Engineer: The target is a putative GAF sensor protein from Actinoplanes: MINNQQSTTLAAPERMRVLASIDFDNLDLRTALNRITARTAERTGLPISLATLVFNTSQMTVGATGLDDTWIAAADGTPVEWSFCANMITTGRPYVIPDAHHSEQATNPLVTIDGIGSYAGVPLTVGGQIVGAHCILGTQAHQFTPEQLAELACAAQEITALLQEFSDLD

The starting antibody Fv, numbered sequentially along each chain, is: VH: EVQLVQSGAEVKKPGASVKVSCKASGFTSILGSIHWVRQRPGQGLEWIGWIIIGSGYTMFDPKFQGKARITVDASISTAYLELSRLRSDDTAVYYCSRSNGEYWGQGTLVTVSS VL: AVVMTQTPLSLPVTLGQPASISCKSSQSLLDNKFGPVLNWFQQRPGQSPKRLIYLISRRSSGVPDRFSGSGSGTDFTLKISRVEAEDLGVYYCWQYYGGLVTFGQGTKLEIK

Modelled complex:
């Protein structure tokens, strides 16, 4: 899913500086992010919810609900080429895939090996840079409701505030 | 404690069908796919197809389209491979695999002979 | 369809020496926007396959560090830095592309 223009945007120096400013290994931050993803999953009724930071070569999962006993949890992320979230780094807009098997993601290993069937995500903006996403995922096709997307957006604002609190930005 | 256990050996006549089971235990994730792979005597591994556990969506190697059917019964954590119109060259060990090849069943010998 | 060609098909080795196995894709993966998904498997006589390497270069849990994987594009390599007696068996690459899986033909590692 990554072309040369997207690769340049992912590696943009100011974006990478903002990412580096976030204390993303902080246990208090991780605990707080995990509480938000659990709440998002519960309120939307989706089995998986994540908070991600998207680097130039990888996606890091800094908050997760529903990934227990997966290789993604053990690796703390995925290659950036497989990231649904990376699509939002260039567009700055929500990314919604109601039916992964009939989409541009249909041959993504996260779909065909790991079994992701649907995705909705909103971007996380810190220091004027899109650093990642907050998302909900299902194992089957799903038409996301306006209420589910609104919950996602509301939780994303809370996640952004936490990321900024745990950053060294002025 | 995580394992895939397959059904026992089968002996079939040409033209018959066979259904091999693969029971998963110790898996807690709702994610995953089950792959079926065969190995004919003295030969290498051949991929048959996969099923996505959550959605039931399947895909097959073109050689097995219309011959193989893959299903999952999530209530008993079991995947199935069904082969129809068996021929003698379908004699093989049939394996199930999960998690991008991390886990494999023990194999099921299917012998097709007249 | 993509064909995965392994070389050599038979590899006699001396214990303690390095070994190298190649897997080549028949098709350029020019539009593979997700990168190649390439795994390596070991099958000892009478056993099920065991995954050694996934995602080109990542070792599976419990696999000794003498096994390493590398490659890009169409060319991929499994290396054993020091062959041990327990490494006897057949080695397969597995490539995942466009929803389909293709195995290489296998390489039989024979210890002198």

Analyst: Every structure and binding effect here is a computational prediction, with no measurement behind it.

Engineer: Say we put light-chain Y96S into the binder. Gain, loss, or no real change?

Analyst: A predicted gain, so it enters the working design. In CDR-L3, the tyrosine hydrogen-bonds to target T112 and rests against T112 and I113, while serine makes no lasting contact. The contacts don't explain the gain, though the bulky ring may fit poorly here.

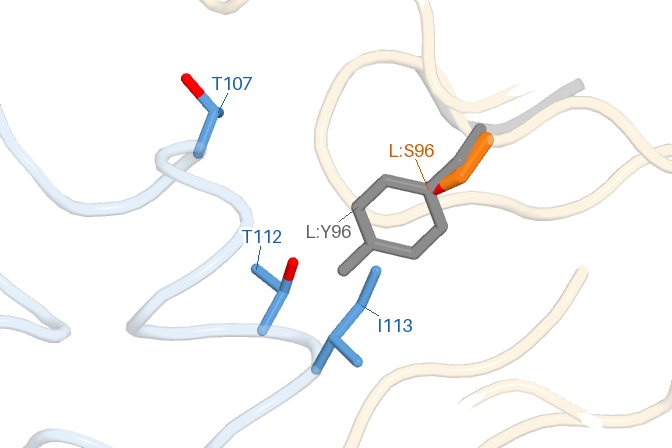
Light-chain Y96S near target T107, T112 and I113, with the old side chain gray, the new one orange and the target blue. These views use one predicted model apiece and draw its polar contacts as dashes; the text counts only contacts that most of the models share.

Engineer: What is the net effect of heavy-chain T28L with light-chain G35R/G99L?

Analyst: A large predicted loss, and the complex can't be placed reliably. Leucine cannot keep the hydrogen bond from heavy-chain T28 to target D69. Light-chain G35 has no steady contact and G99 only grazes target T112, but replacing glycines could strain their loops. Any of these might be responsible.

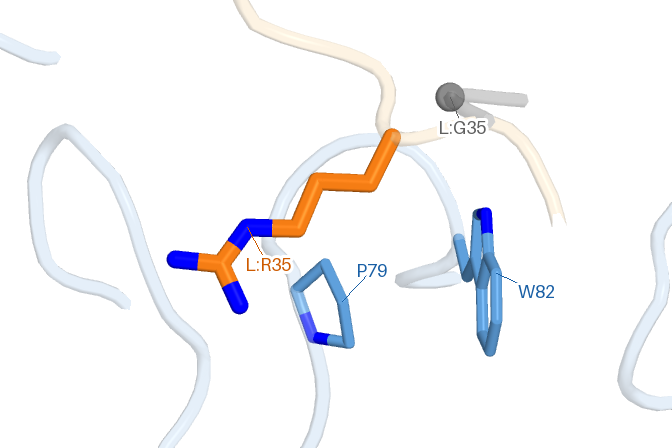
Light-chain G35R overlaid on the earlier pose, near target P79 and W82.

Engineer: Is binding better after heavy-chain G54E with light-chain F34Y/L55F, or not?

Analyst: Better, in the prediction, and all three carry forward. Heavy-chain E54 keeps the backbone hydrogen bond to target Q140 and adds contact with T139. Light-chain Y34 stays against target W82 and T107 through P109, leaves M1, and gains hydrogen bonds to Q105 and the E104 backbone. Light-chain F55 meets target W71 and W82 as leucine does, and its ring may suit those tryptophans better.

Meanwhile, heavy-chain S33 loses its backbone-to-backbone bond with target I113, and heavy-chain I52 leaves T112. No single change can take the credit.

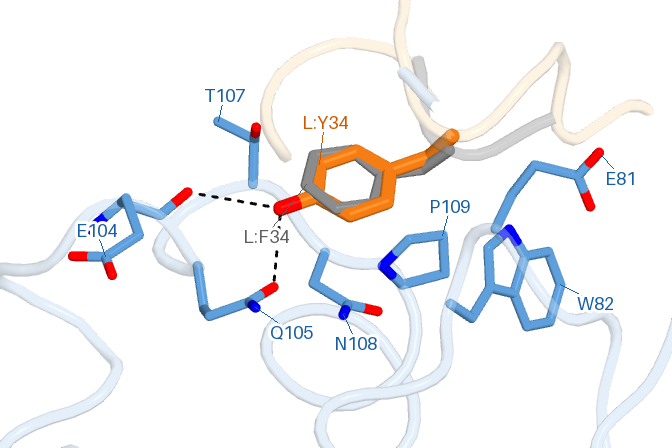
Light-chain F34Y with target W82, E104, Q105 and T107 through P109.

Engineer: Should I prioritize heavy-chain Y57K/S99N with light-chain Y34F?

Analyst: No, predicted binding falls sharply, and no dependable pose emerges. The changes remove the CDR-H2 ring lying against target H101, enlarge a CDR-H3 serine with no steady contact, and take the hydroxyl off light-chain Y34. This round can't separate their effects.

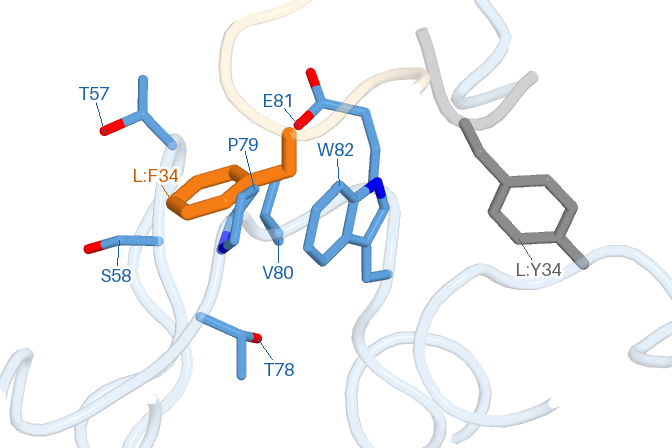
Light-chain Y34F overlaid on the earlier pose, near target T78 through W82.

Engineer: Say we make light-chain Y34F alone. Gain, loss, or neither?

Analyst: No real change is predicted, so the working design keeps tyrosine. Phenylalanine gives up the hydrogen bonds to target E104 and Q105, but holds the backbone bond to W82 and lies against W82, Q105 and T107 through P109. The hydroxyl seems dispensable, which points to the heavy-chain changes in the previous round's loss.

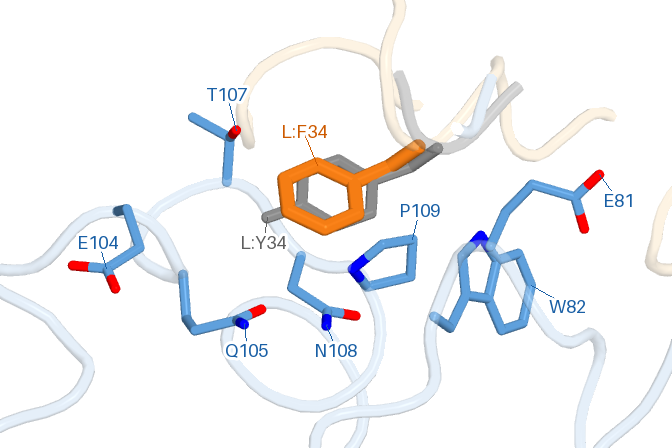
Light-chain Y34F with target W82, E104, Q105 and T107 through P109.

Engineer: What is the net effect of heavy-chain S29A/I30A/S33N?

Analyst: A large loss in computed binding, with the pose left uncertain. In the working design's CDR-H1, S29 only brushes target D68 through T70, I30 nestles against P47, I48 and T139, and S33 hydrogen-bonds to the I113 backbone. Alanine probably covers less of that largely nonpolar patch, and asparagine may not fit where serine does, but neither is tested alone.

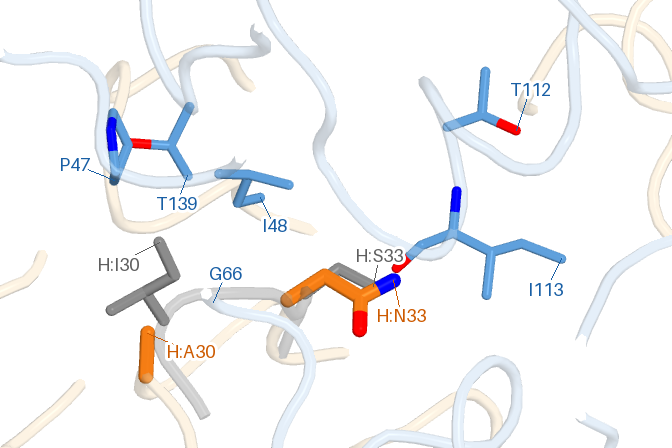
Heavy-chain I30A/S33N overlaid on the earlier pose, near target P47, I48, I113 and T139.

Engineer: Is binding better after heavy-chain Y57N/N100T with light-chain F55E?

Analyst: No, it's predicted to be far worse, with no trustworthy placement. The changes disturb heavy-chain Y57 against target H101, heavy-chain N100 against I113, and light-chain F55 against W71 and W82. A charged glutamate is plausibly a poor partner for those tryptophans, though the blame may be shared.

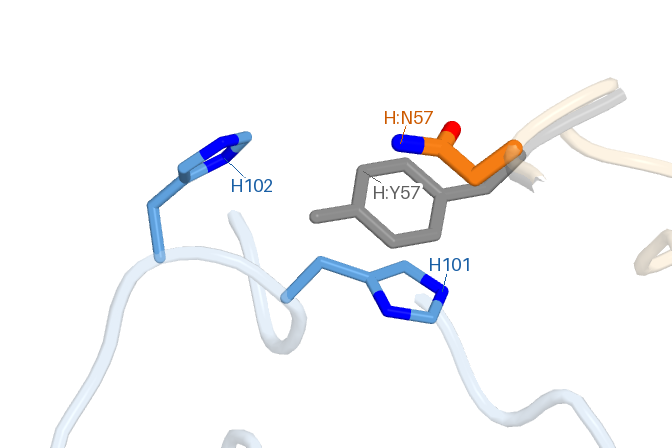
Heavy-chain Y57N overlaid on the earlier pose, near target H101 and H102.

Engineer: Should I prioritize heavy-chain E54G with light-chain Y34F/S96M?

Analyst: Yes, predicted binding rises, and this becomes the working design. Light-chain M96 reaches target T112 and I113, which serine does not. Heavy-chain G54 drops the T139 contact but keeps its bond to Q140, and light-chain F34 again sheds the hydroxyl's bonds. In the heavy chain, S33 regains its backbone pairing with target I113, I52 returns to T112, and S55 gains a hydrogen bond to H101.

Since Y34F alone is neutral, the gain probably comes from the flexible, nonpolar methionine, the restored glycine, or both.

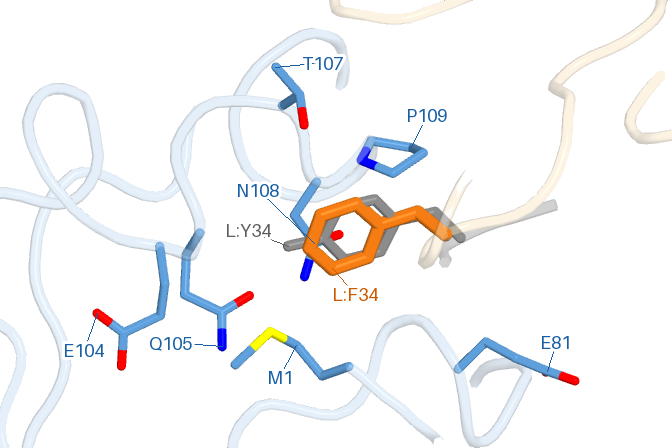
Light-chain Y34F with target M1, E104, Q105 and T107 through P109.

Engineer: Say we introduce only heavy-chain Y57K. Gain, loss, or no real change?

Analyst: A large predicted loss. Lysine still touches target H101, but heavy-chain I30 loses target I48 and light-chain M96 loses T112. I infer that tyrosine's flat ring supports the histidine, and the wider pose, in a way a flexible, charged chain cannot.

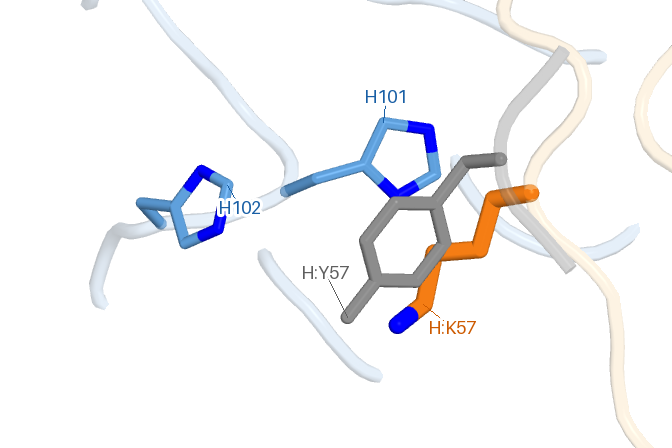
Heavy-chain Y57K beside target H101 and H102.

Engineer: What is the net effect of heavy-chain T28L/I52L/Y57K?

Analyst: Again a steep predicted loss, without a reliable pose. Leucine cannot supply T28's hydrogen bond to target D69, and I52L reshapes the side chain lying on target T112 and G115. Y57K is very costly by itself, so we learn little about the leucines.

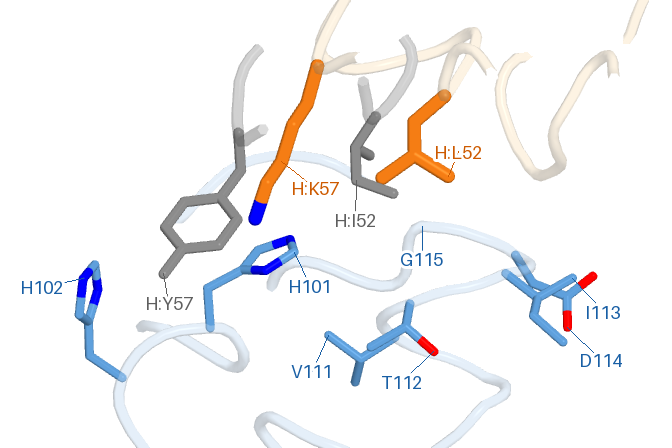
Heavy-chain I52L/Y57K near target H101, H102, T112 and G115.

Engineer: Is binding better after heavy-chain S29M/I52L/Y57I, or not?

Analyst: Not better, and much worse in the model. M29 loses the serine's faint contacts, L52 keeps target G115 but loses T112, and I57 still touches H101. Heavy-chain I30 also leaves target P47 and T139, while heavy-chain L31 trades D114 for T70. A nonpolar residue may not be enough to replace the Y57 ring, but the other changes cloud that reading.

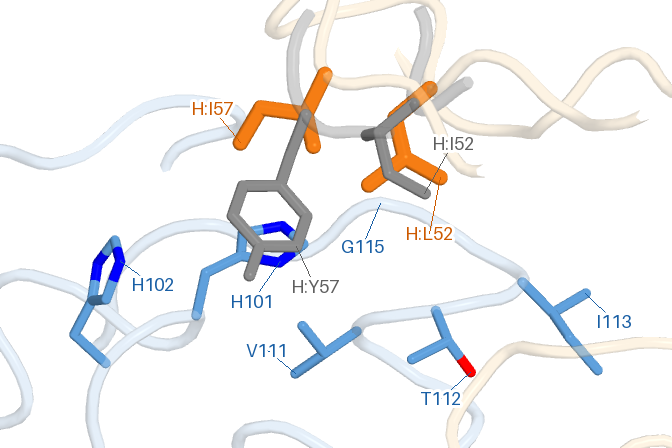
Heavy-chain I52L/Y57I near target H101, H102, T112 and G115.

Engineer: Should I prioritize heavy-chain L31V/S55N with light-chain F34H?

Analyst: No, expected binding drops steeply and the pose is in doubt. Valine is shorter than the heavy-chain leucine that meets target I48 and D114, and asparagine may disrupt the serine's bond to H101. Histidine puts a smaller, more polar ring beside target W82 and P109. Each is a plausible cause.

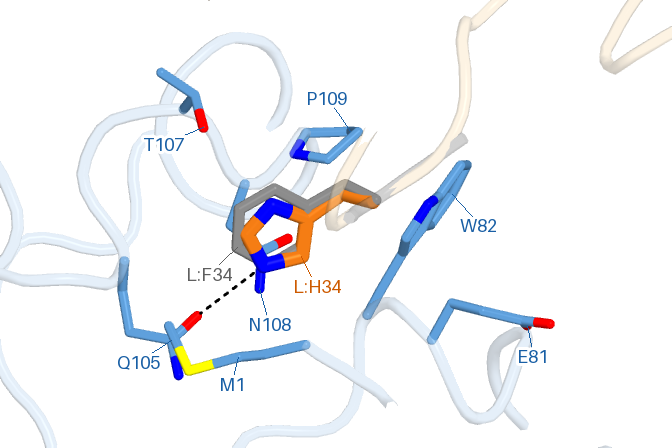
Light-chain F34H near target W82 and T107 through P109.

Engineer: Say we try heavy-chain G54A. Gain, loss, or neither?

Analyst: Essentially no predicted change, so glycine stays. Alanine keeps the backbone bond to target Q140 and adds contact with T139, while heavy-chain S55 loses its bond to H101. Those effects may cancel.

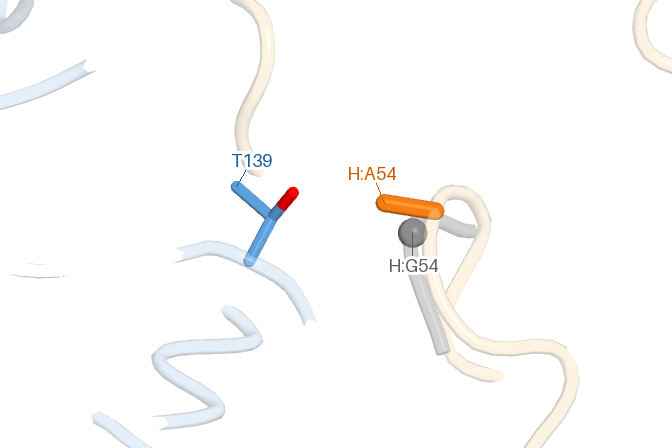
Heavy-chain G54A beside target T139.

Engineer: What is the net effect of heavy-chain I52G with light-chain F34Y/M96L?

Analyst: No net effect is predicted, and the working design stands. Heavy-chain G52 gives up target T112 and G115. Light-chain Y34 recovers the bonds to target E104 and Q105, and light-chain L96 keeps I113 but not T112. Heavy-chain W50 gains target H101, while heavy-chain S33 loses its backbone pairing with I113. The I52 side chain appears expendable in this combination, though gains could be masking its loss.

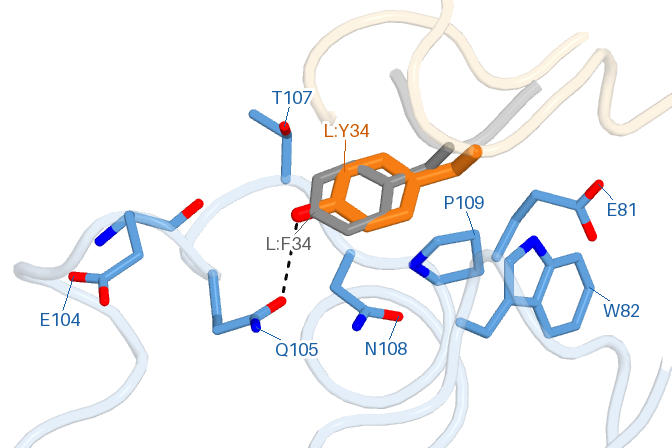
Light-chain F34Y with target W82, E104, Q105 and T107 through P109.

Engineer: Which design comes out best overall?

Analyst: The one from round eight, which differs from the start only by light-chain L55F/Y96M. It has a confidently modelled interface and far better predicted binding: VH: EVQLVQSGAEVKKPGASVKVSCKASGFTSILGSIHWVRQRPGQGLEWIGWIIIGSGYTMFDPKFQGKARITVDASISTAYLELSRLRSDDTAVYYCSRSNGEYWGQGTLVTVSS VL: AVVMTQTPLSLPVTLGQPASISCKSSQSLLDNKFGPVLNWFQQRPGQSPKRLIYFISRRSSGVPDRFSGSGSGTDFTLKISRVEAEDLGVYYCWQMYGGLVTFGQGTKLEIK

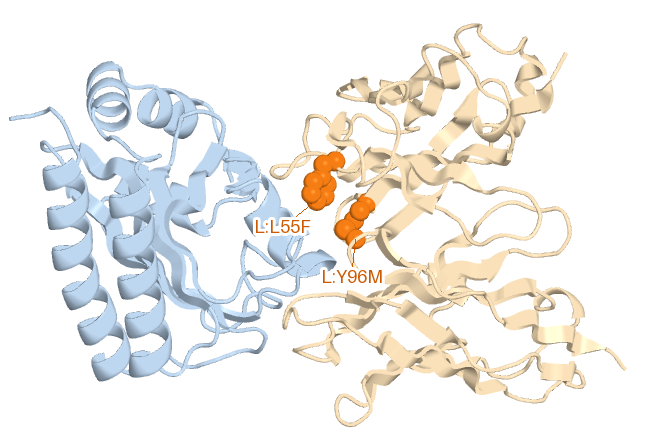
The final complex, with the target pale blue, the binder pale orange and side chains that differ from the start as orange spheres.

Engineer: What does this target want from a binder?

Analyst: The predictions favor aromatic side chains against its rings. The clearest case is heavy-chain Y57 on target H101. Light-chain position 34 takes phenylalanine or tyrosine beside target W82 and P109, and the best design has light-chain F55 against W71 and W82.

They also favor keeping CDR-H1 intact, on evidence from combined changes. There, T28 bonds to target D69, nonpolar I30 and L31 cover the patch around I48, and G32 and S33 pair with the backbone of D114 and I113. Beside target T112 and I113, light-chain position 96 does better with serine than tyrosine, and the best design has methionine. Heavy-chain position 54 bonds to target Q140 through its backbone and accepts glycine or alanine.

Avoid replacing heavy-chain Y57, especially with lysine. Be wary of trimming CDR-H1's nonpolar side chains or putting charge against the tryptophans, and don't assume that added hydrogen bonds will improve predicted binding.